What makes a binder suit the transcriptional regulator MraZ?

The target is the bacterial transcriptional regulator MraZ, with this sequence: MFRGATPITLDGKARLAIPTKLRDLLMQRCGGHLVLTLDLAGCLLLYPFPEWEPIERKLNALPSFNPISRQMQRLLVGNATDLEMDGSGRILLPALLRERASLDREVILVGQGNRFEVWSAAGWQTQCDSAADLPAQLNEALTKGEIPDELKGFSL
The starting binder is a small protein of 66 residues: SKLERLLPDLREFFDVFALILTSEEDARRYEEIVVEMFAKAYGLEDKKEEIRKQFREYIREHFANQ

Here is the predicted structure of the unmutated complex.
């Protein structure tokens, strides 16, 4: 499975160069066919097509009368864009998705499980900083005399 | 209660988020979004803490079966 965070500078055409060590693996797994969509948390999700296809199938099978299922279908399937890795190992990030994820030229490609995440450098820094704030959040809750439920089972 | 009648819908909604979750620790970034979306969609804003507890238990069980 994928792991690690790699800073990448997009080129003038907004192409992301896939790290060389991943190119052969992606050609083997998906022939360079990837799917890019929007995440709820403000990054982009980048899947090899075989990893995305069963997810999309399950999303499309959700009951249409459930309003939350429709919202998730619009977010994840409605923003899904097929990408092809070119002969130089690059993918073109569509302008609409770059805007919605607040991407600039400096991005972080994060491997996670069966997919990648594409973050702005600032957005990724915020994610790393928020993880470091957990002890402060615990201290604040203890000062107020209220322990959030997510911390009650924690041994610190 | 209204939430008790909607527990199957809540479970189905959690199953959707499970499709894109990679770890129990990663699920935390979705927790508030999930709680807000369900509470707003079904008029259960006074039950958010109960929904949050259901989400945490779901996530714990989901990744325990990995």
Everything said here about structure and binding comes from computed predictions, not from measurements.

Does the variant with alanine in place of Ile20 and leucine in place of Phe38 bind the target less well than the running best, which for now is the starting binder? Ile20 is in the binder's helix 1, Phe38 in its helix 2.
Result: Yes, far less well, by prediction. Ile20 lies against the target's Leu76, and its backbone hydrogen-bonds to the target's Arg115; Phe38 covers the target's Ile68. With both swaps, the model finds no dependable placement for the binder. Both new side chains are smaller, which probably leaves these nonpolar patches less well filled. The running best stays.

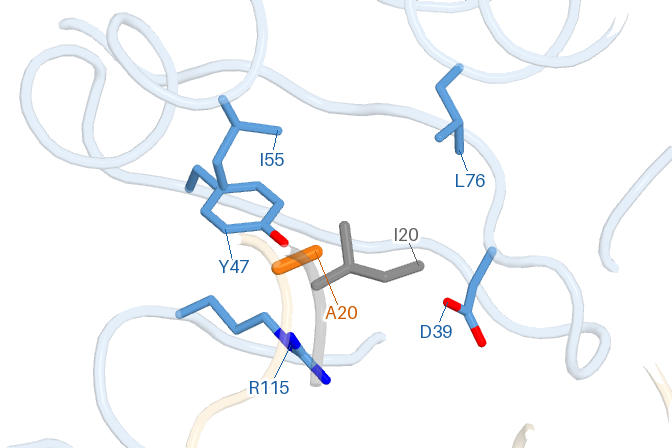
Alanine in place of the binder's Ile20, near the target's Leu76 and Arg115, with the old side chain gray, the new one orange and the target's residues blue. Each close-up shows one of several predicted models, with close polar atoms joined by dashes; some don't hold up in repeat predictions, and the text doesn't count them.

Is a pair of swaps in helices 1 and 2, glutamine in place of Glu12 and tryptophan in place of Tyr30, harmful or helpful?
Result: Harmful, the prediction says. Tyr30 hydrogen-bonds to the target's Asp39 and also rests against Leu40, while Glu12 only grazes the target's Leu62, Pro63 and Asn66. The altered binder has no reliable predicted position. Tryptophan is bulkier than tyrosine and lacks its hydroxyl, so it may be a poor stand-in beside Asp39, though the glutamine could share the blame. The running best is unchanged.

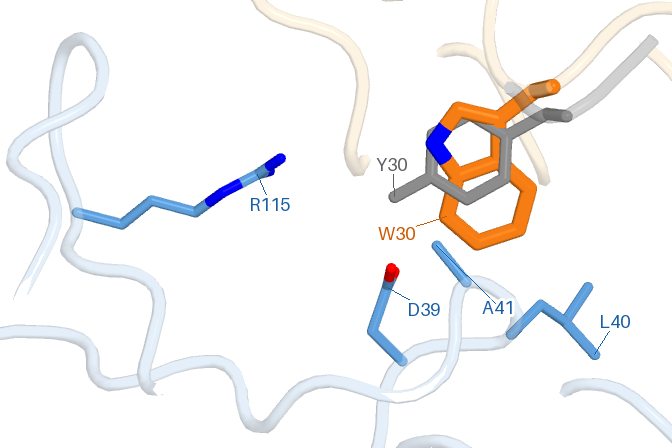
Tryptophan in place of the binder's Tyr30, beside the target's Asp39 and Leu40.

If you tried lysine in place of Phe38, in helix 2, and leucine in place of Glu49, in helix 3, what outcome for binding would you anticipate?
Result: A decline, as modelled. Phe38 sits on the target's Ile68, whereas Glu49 has no lasting contact with the target. The new binder cannot be placed with confidence. A likely reason is that lysine brings a charge to a spot where a nonpolar ring had met a nonpolar side chain. This candidate is set aside.

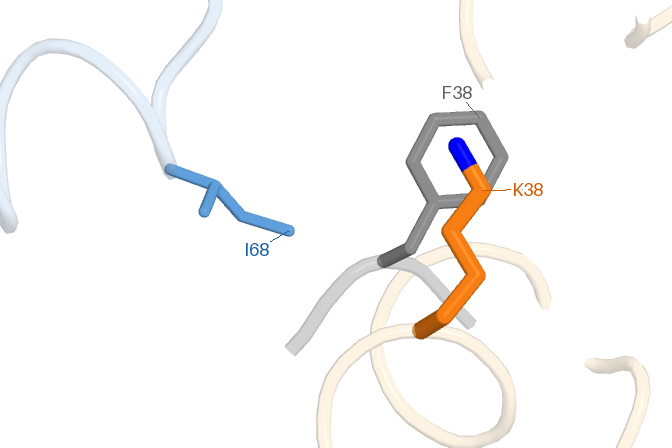
Lysine in place of the binder's Phe38, facing the target's Ile68.

Does the variant with valine in place of both Met37, in helix 2, and Glu49, in helix 3, bind the target less well than the running best?
Result: No, it is predicted to bind about as well. Met37 touches the target's Gln71; the shorter Val37 rests on Ile68 instead. Position 49 is clear of the target before and after. One modest nonpolar contact replaces another, which may be why little changes. With no gain, neither swap is kept.

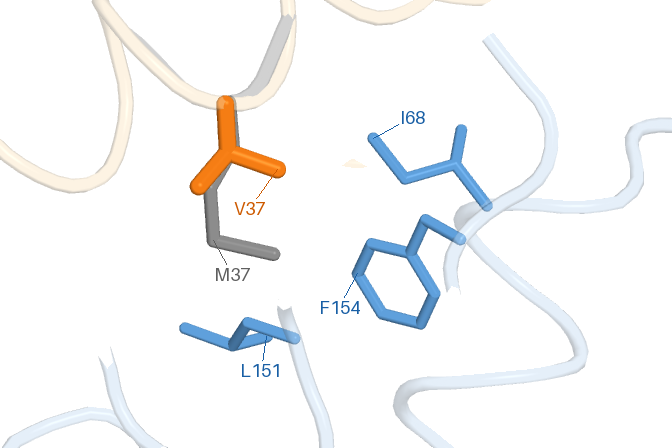
Valine in place of the binder's Met37, near the target's Ile68, Leu151 and Phe154.

Is it harmful or helpful to put histidine in place of Asp26 and tyrosine in place of Arg29, both in helix 2?
Result: Harmful, according to the model. Arg29 forms salt bridges with the target's Asp39 and Glu117 and lies along Ala41 and Trp119. Tyr29 keeps only the contact with Ala41. Asp26 sits close to Glu117, a like charge, and His26 makes only faint contacts there. The loss of arginine's positive charge between two acidic residues probably matters, but the swaps were not separated. The running best stays.

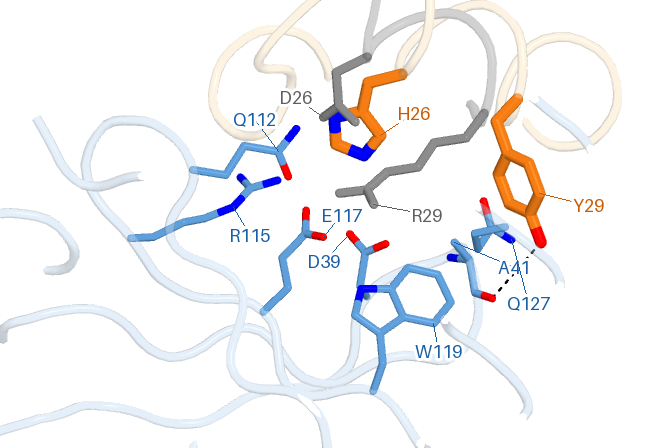
Tyrosine in place of the binder's Arg29 and histidine in place of Asp26, near the target's Asp39, Arg115 and Glu117.

If you tried methionine in place of Leu21, in the loop after helix 1, and alanine in place of Glu25, early in helix 2, what outcome for binding would you anticipate?
Result: An improvement, in the prediction. Leu21 only brushes the target's Arg115, and Met21 loses even that; position 25 has no lasting contact in either version. The contacts therefore do not explain the gain. Both swaps are carried forward in a new running best.

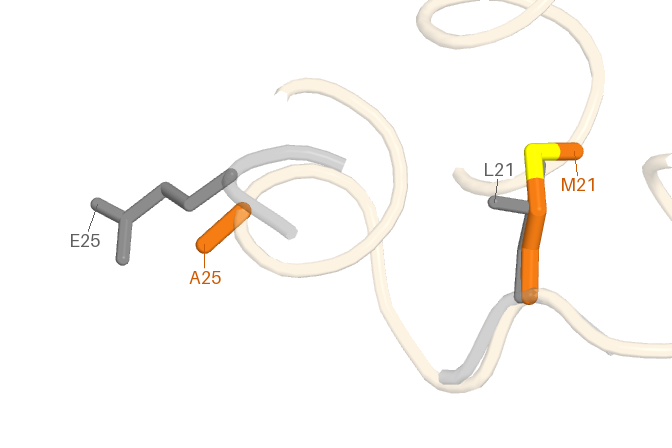
Alanine in place of the binder's Glu25 and methionine in place of Leu21, with no target residue close enough to be drawn.

Does the variant with aspartate in place of Glu12, serine in place of Thr22 and leucine in place of Met37 bind the target less well than the running best? These sit in helix 1, the following loop and helix 2.
Result: Yes, far less well, by prediction. Ser22 keeps the hydrogen bond to the target's Gln112 but loses threonine's contact with Arg115. Leu37 leaves Gln71 for Phe154, and Asp12 barely reaches Asn66. Arg29 and Tyr30 also lose their hold on the target's Ala41. Serine and aspartate are both smaller than what they replace, which may loosen the fit, but no single swap can be blamed. None is kept.

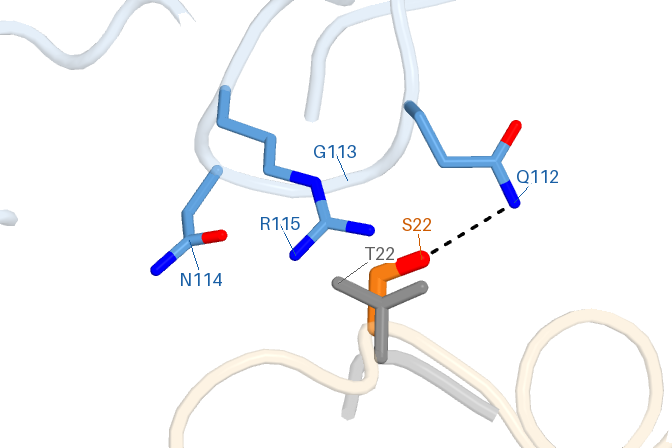
Serine in place of the binder's Thr22, beside the target's Gln112 and Arg115.

Is a set of gentle swaps, with tyrosine in place of Phe17, leucine in place of Ile20 and lysine in place of Arg56, harmful or helpful? The first two are in helix 1, the third in helix 3.
Result: Harmful, and by a large predicted margin. Yet Tyr17 still meets the target's Leu40 and Met72, and Leu20 still reaches Leu76 and keeps its backbone hydrogen bond to Arg115. Position 56 has no steady contact. What disappears is elsewhere: Leu19 no longer covers Leu59, and Arg29 and Tyr30 leave Ala41. Why such mild swaps cost so much is not clear from the contacts. The running best holds.

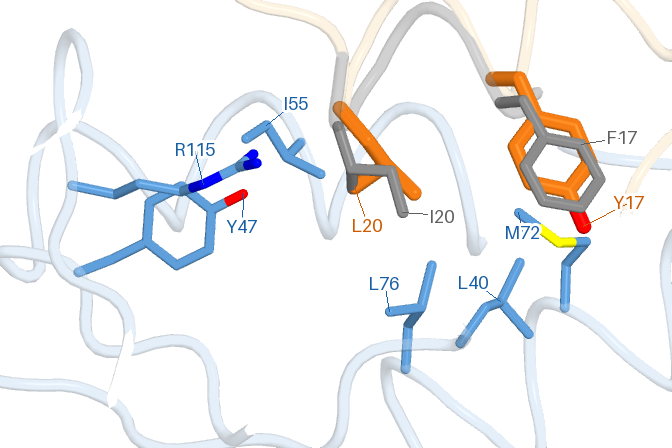
Leucine in place of the binder's Ile20 and tyrosine in place of Phe17, near the target's Leu40, Met72 and Leu76.

If you tried isoleucine in place of Phe13, alanine in place of Ile20 and histidine in place of Tyr42, what outcome for binding would you anticipate? The first two are in helix 1, the last in helix 2.
Result: A steep decline, as computed. Phe13 and Tyr42 both rest on the target's Ile68, and Ile20 on Leu76. After the swaps, no trustworthy arrangement emerges. Less nonpolar bulk at positions 13 and 20 is a plausible cause, though the three changes cannot be told apart. The running best stays.

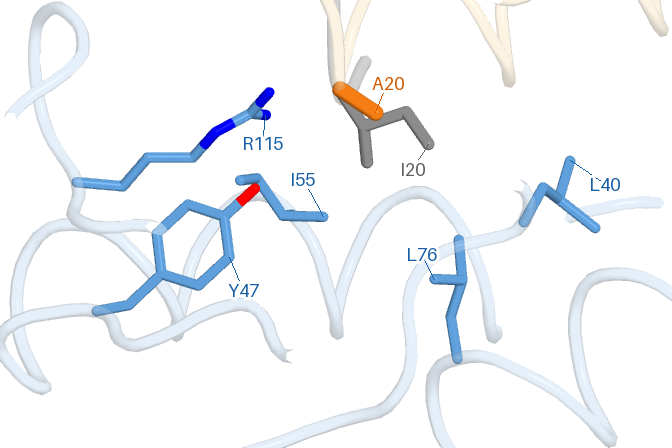
Alanine in place of the binder's Ile20, near the target's Leu76 and Arg115.

Does the variant with alanine in place of Pro8, proline in place of Thr22 and phenylalanine in place of Ile33 bind the target less well than the running best? They sit in helix 1, the loop and helix 2.
Result: Yes, less well, the model predicts. Thr22 loses its hydrogen bond to the target's Gln112, a bond proline's side chain cannot make. Phe33 keeps Leu40 but not Ala41. The whole binder shifts: Asp9 and Glu12 gain contacts at the target's Asn66 and Ser69, while Arg29 gives up its salt bridge with Asp39. The new contacts evidently do not make up for the losses. The swaps are dropped.

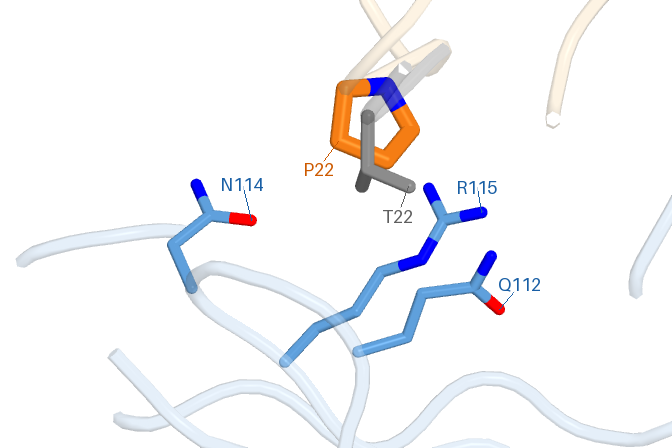
Proline in place of the binder's Thr22, near the target's Gln112 and Arg115.

Is it harmful or helpful to enlarge three side chains, with tyrosine in place of Leu19, tryptophan in place of Ile20 and tyrosine in place of Ile33? Two are in helix 1, the last in helix 2.
Result: Harmful, with a large predicted loss. Leu19 covers the target's Lys58 and Leu59, Ile20 meets Leu76, and Ile33 lies on Leu40 and Ala41. The enlarged version gets no settled position. Big rings may simply crowd surfaces that suit medium-sized side chains, though which one does the damage is unknown. The running best is unchanged.

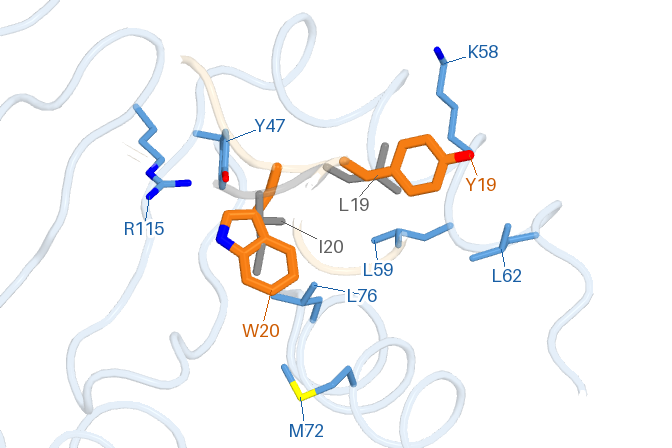
Tryptophan in place of the binder's Ile20 and tyrosine in place of Leu19, near the target's Lys58, Leu59 and Leu76.

If you tried isoleucine in place of Val16, in helix 1, with leucine in place of Arg29 and proline in place of Ala41, both in helix 2, what outcome for binding would you anticipate?
Result: A sharp decline, by prediction. Val16 touches the target's Leu62 and Met72, Arg29 has salt bridges with Asp39 and Glu117, and Ala41 rests on Ile68. None of this can be traced in the new version, whose placement is uncertain. Leucine has no charge to offer the two acidic residues, a likely part of the problem. All three swaps are left behind.

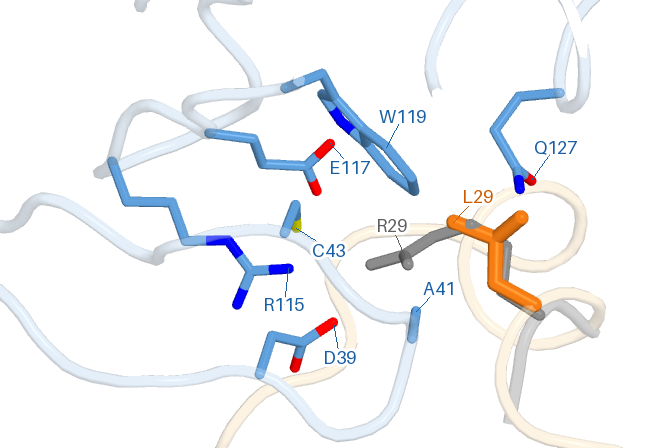
Leucine in place of the binder's Arg29, near the target's Asp39 and Glu117.

Does the variant with valine in place of Leu19, in helix 1, and glycine in place of Asp26, in helix 2, bind the target less well than the running best?
Result: Yes, far less well, in the model. Val19 still reaches the target's Leu59 but not Lys58, as might be expected of a shorter side chain. Gly26 loses a salt bridge with Arg115, along with an unfavorable closeness to Glu117. Contacts by Thr22, Tyr30 and Phe38 fade too. The two swaps cannot be weighed separately, and the running best stays.

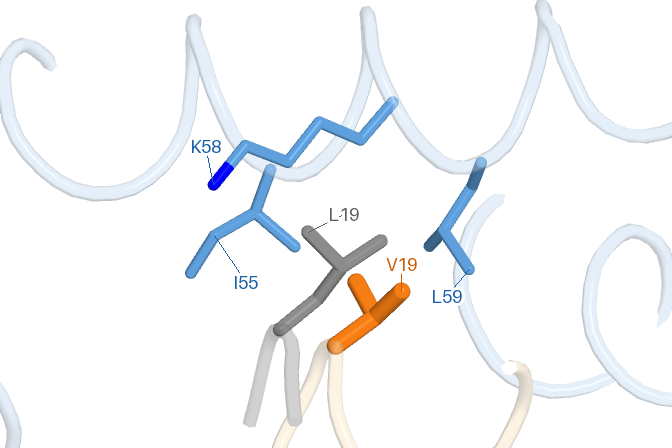
Valine in place of the binder's Leu19, near the target's Lys58 and Leu59.

Is the trio of tyrosine in place of Glu12, lysine in place of Arg29 and arginine in place of Tyr30 harmful or helpful? Position 12 is in helix 1, the others in helix 2.
Result: Harmful, and severely so by prediction. In the running best, Tyr30 hydrogen-bonds to the target's Asp39 and Arg115, and Arg29 has its two salt bridges. The variant yields no firm binding position. Lys29 keeps the positive charge, but Arg30 adds another one near Arg115, where repulsion is a reasonable suspicion. The running best holds.

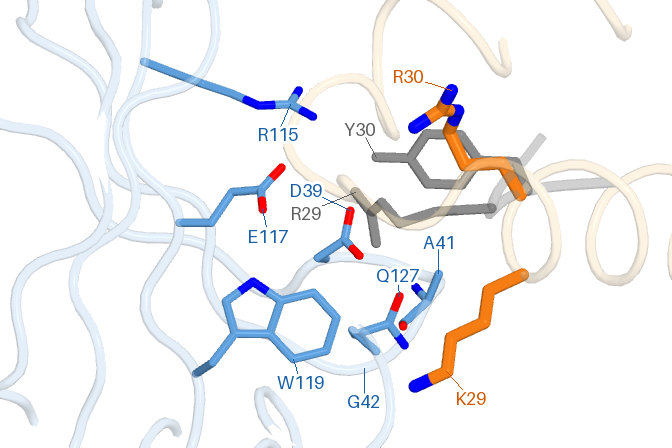
Lysine in place of the binder's Arg29 and arginine in place of Tyr30, near the target's Asp39, Arg115 and Glu117.

If you tried arginine in place of Leu19, in helix 1, and alanine in place of Arg56, in helix 3, what outcome for binding would you anticipate?
Result: A large decline, the prediction says. Leu19 lies over the target's Lys58 and Leu59, while Arg56 has no steady contact to lose. The new binder's position is unresolved. Arginine probably suffers beside Lys58, since both are positive, and it gives up leucine's nonpolar cover. Neither swap is kept.

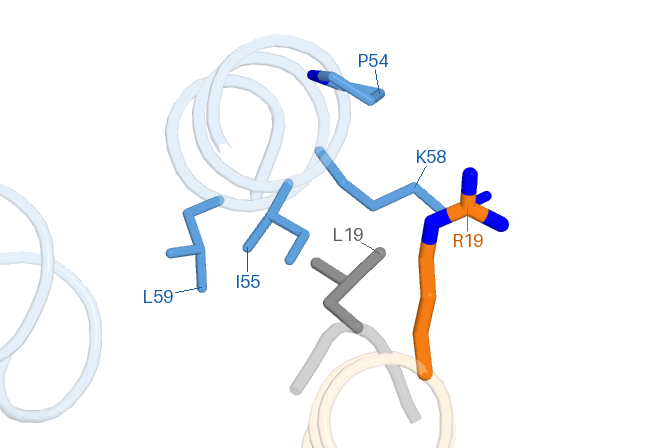
Arginine in place of the binder's Leu19, near the target's Lys58 and Leu59.

Does the variant with leucine in place of Met21, asparagine in place of Asp26 and glutamate in place of Ala41 bind the target less well than the running best? Position 21 is in the loop; the others are in helix 2.
Result: No, it is predicted to bind better. Glu41 touches the target's Pro67 and Ile68 and hydrogen-bonds to Gln71. Asn26 gives up the salt bridge with Arg115 but also the like charge near Glu117, and Leu21, the original residue, brushes Arg115 again. Arg29 loses its salt bridge with Asp39, and Tyr42 its contact with Ile68. The polar reach of Glu41 may help, though the credit cannot be divided. All three swaps join the running best.

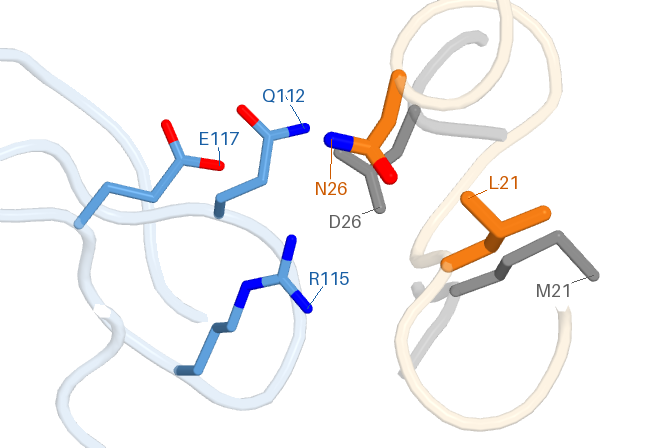
Asparagine in place of the binder's Asp26 and leucine in place of Met21, near the target's Gln112, Arg115 and Glu117.

Is it harmful or helpful to put tyrosine in place of both Asp9 and Ile20, in helix 1, and histidine in place of Arg56, in helix 3?
Result: Harmful, as modelled. On paper the contacts grow: Tyr9 rests on the target's Phe65 and Asn66, with a backbone hydrogen bond to Asn66, and Tyr20 adds Met72 to Leu76 while keeping its backbone bond to Arg115. Position 56 remains without steady contact. The contacts do not explain the decline; they show only that more touching need not mean better predicted binding. The running best stays.

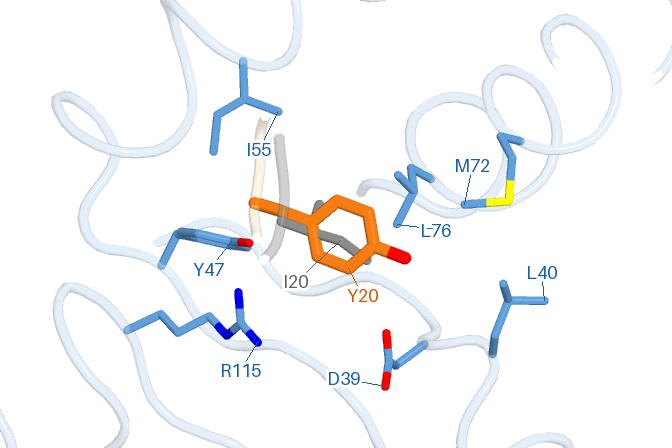
Tyrosine in place of the binder's Ile20, near the target's Met72, Leu76 and Arg115.

If you tried alanine in place of Leu6 and leucine in place of Phe17, both in helix 1, with proline in place of Glu24, at the start of helix 2, what outcome for binding would you anticipate?
Result: An improvement, by prediction. Phe17 covers the target's Leu40 and Met72, whereas Leu17 only skims Met72. Ile20 now reaches Met72 as well, which may partly compensate for the smaller side chain. Positions 6 and 24 have no steady contact before or after, so the source of the gain remains open. All three swaps are carried forward.

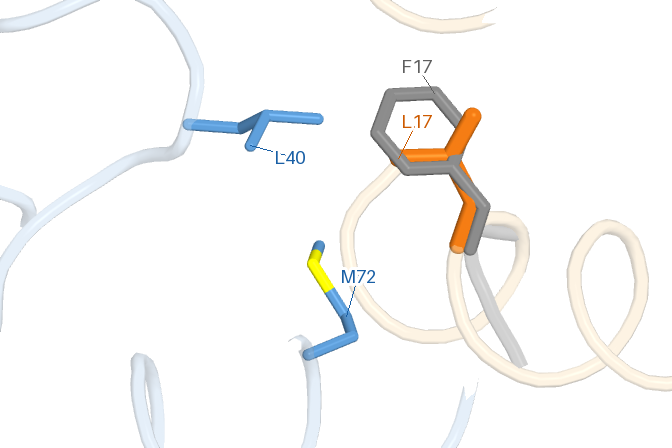
Leucine in place of the binder's Phe17, near the target's Leu40 and Met72.

Does the variant with isoleucine in place of Val16, in helix 1, and lysine in place of Gln54, in helix 3, bind the target less well than the running best?
Result: No, the model expects it to bind better. Ile16 keeps the target's Leu62 and Met72 and adds Ser69, as a slightly larger nonpolar side chain plausibly could. Nearby, Glu12 gains hydrogen bonds to the backbone of Phe65 and Asn66, while Ile20 lets go of Met72. Position 54 has no steady contact, but its share is untested. Both swaps are kept.

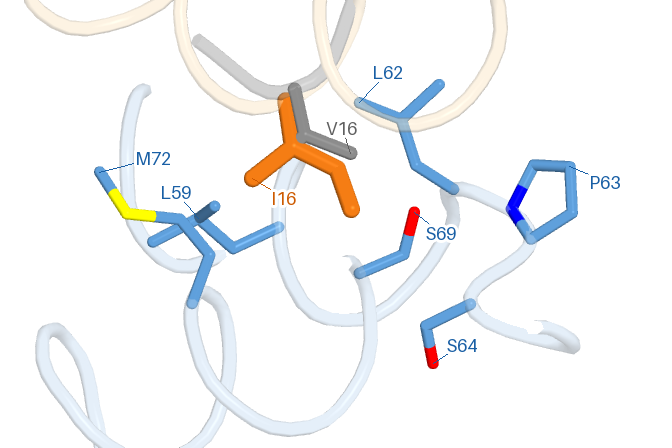
Isoleucine in place of the binder's Val16, near the target's Leu62, Ser69 and Met72.

This last running best is the overall best, predicted to bind far better than the starting binder: SKLERALPDLREFFDILALILTSPANARRYEEIVVEMFAKEYGLEDKKEEIRKKFREYIREHFANQ

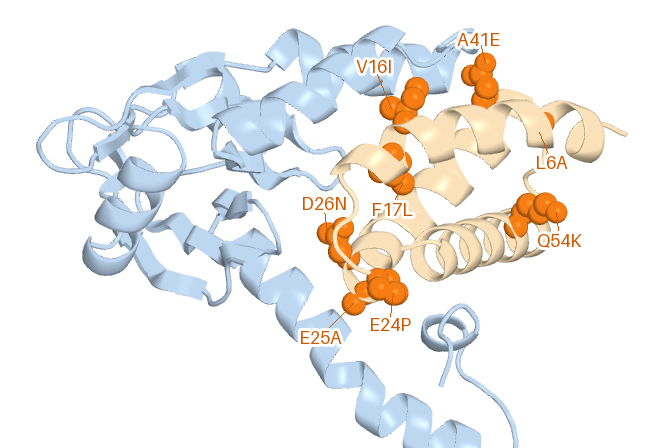
The whole complex of the final binder, pale orange, on the target, pale blue, with the side chains that differ from the start shown as orange spheres.

What, then, does this target want from a binder? The predictions favor a nonpolar face on helix 1. Phe13, Ile16, Leu19 and Ile20 cover the target's Leu59, Leu62, Ile68, Met72 and Leu76. Leu19 looks especially demanding: valine, tyrosine and arginine all accompany large losses. At position 20, alanine, leucine, tryptophan and tyrosine all appear in losing candidates, so isoleucine is the safe choice, though other swaps came along each time. Position 17 is more tolerant, since leucine there belongs to a winning set.

On helix 2, the predictions favor Arg29 for the acidic Glu117, Tyr30 for a hydrogen bond to Asp39, and medium-sized, nonpolar Ile33 against Leu40 and Ala41. Phe38 suits Ile68 better than lysine appears to. Glutamate at position 41, on the edge of that patch, is compatible with a gain. In the loop, Thr22 pairs well with Gln112, and proline forfeits that hydrogen bond. Glu12 is worth keeping for the backbone of Phe65 and Asn66.

The things to avoid are charge on the nonpolar patches, extra positive charge near Lys58 or Arg115, and oversized rings at positions 19, 20 and 33. These are leanings rather than rules, because nearly every swap was tried in company. Some gains also came with swaps at positions that hardly touch the target, so contacts alone do not tell the whole story.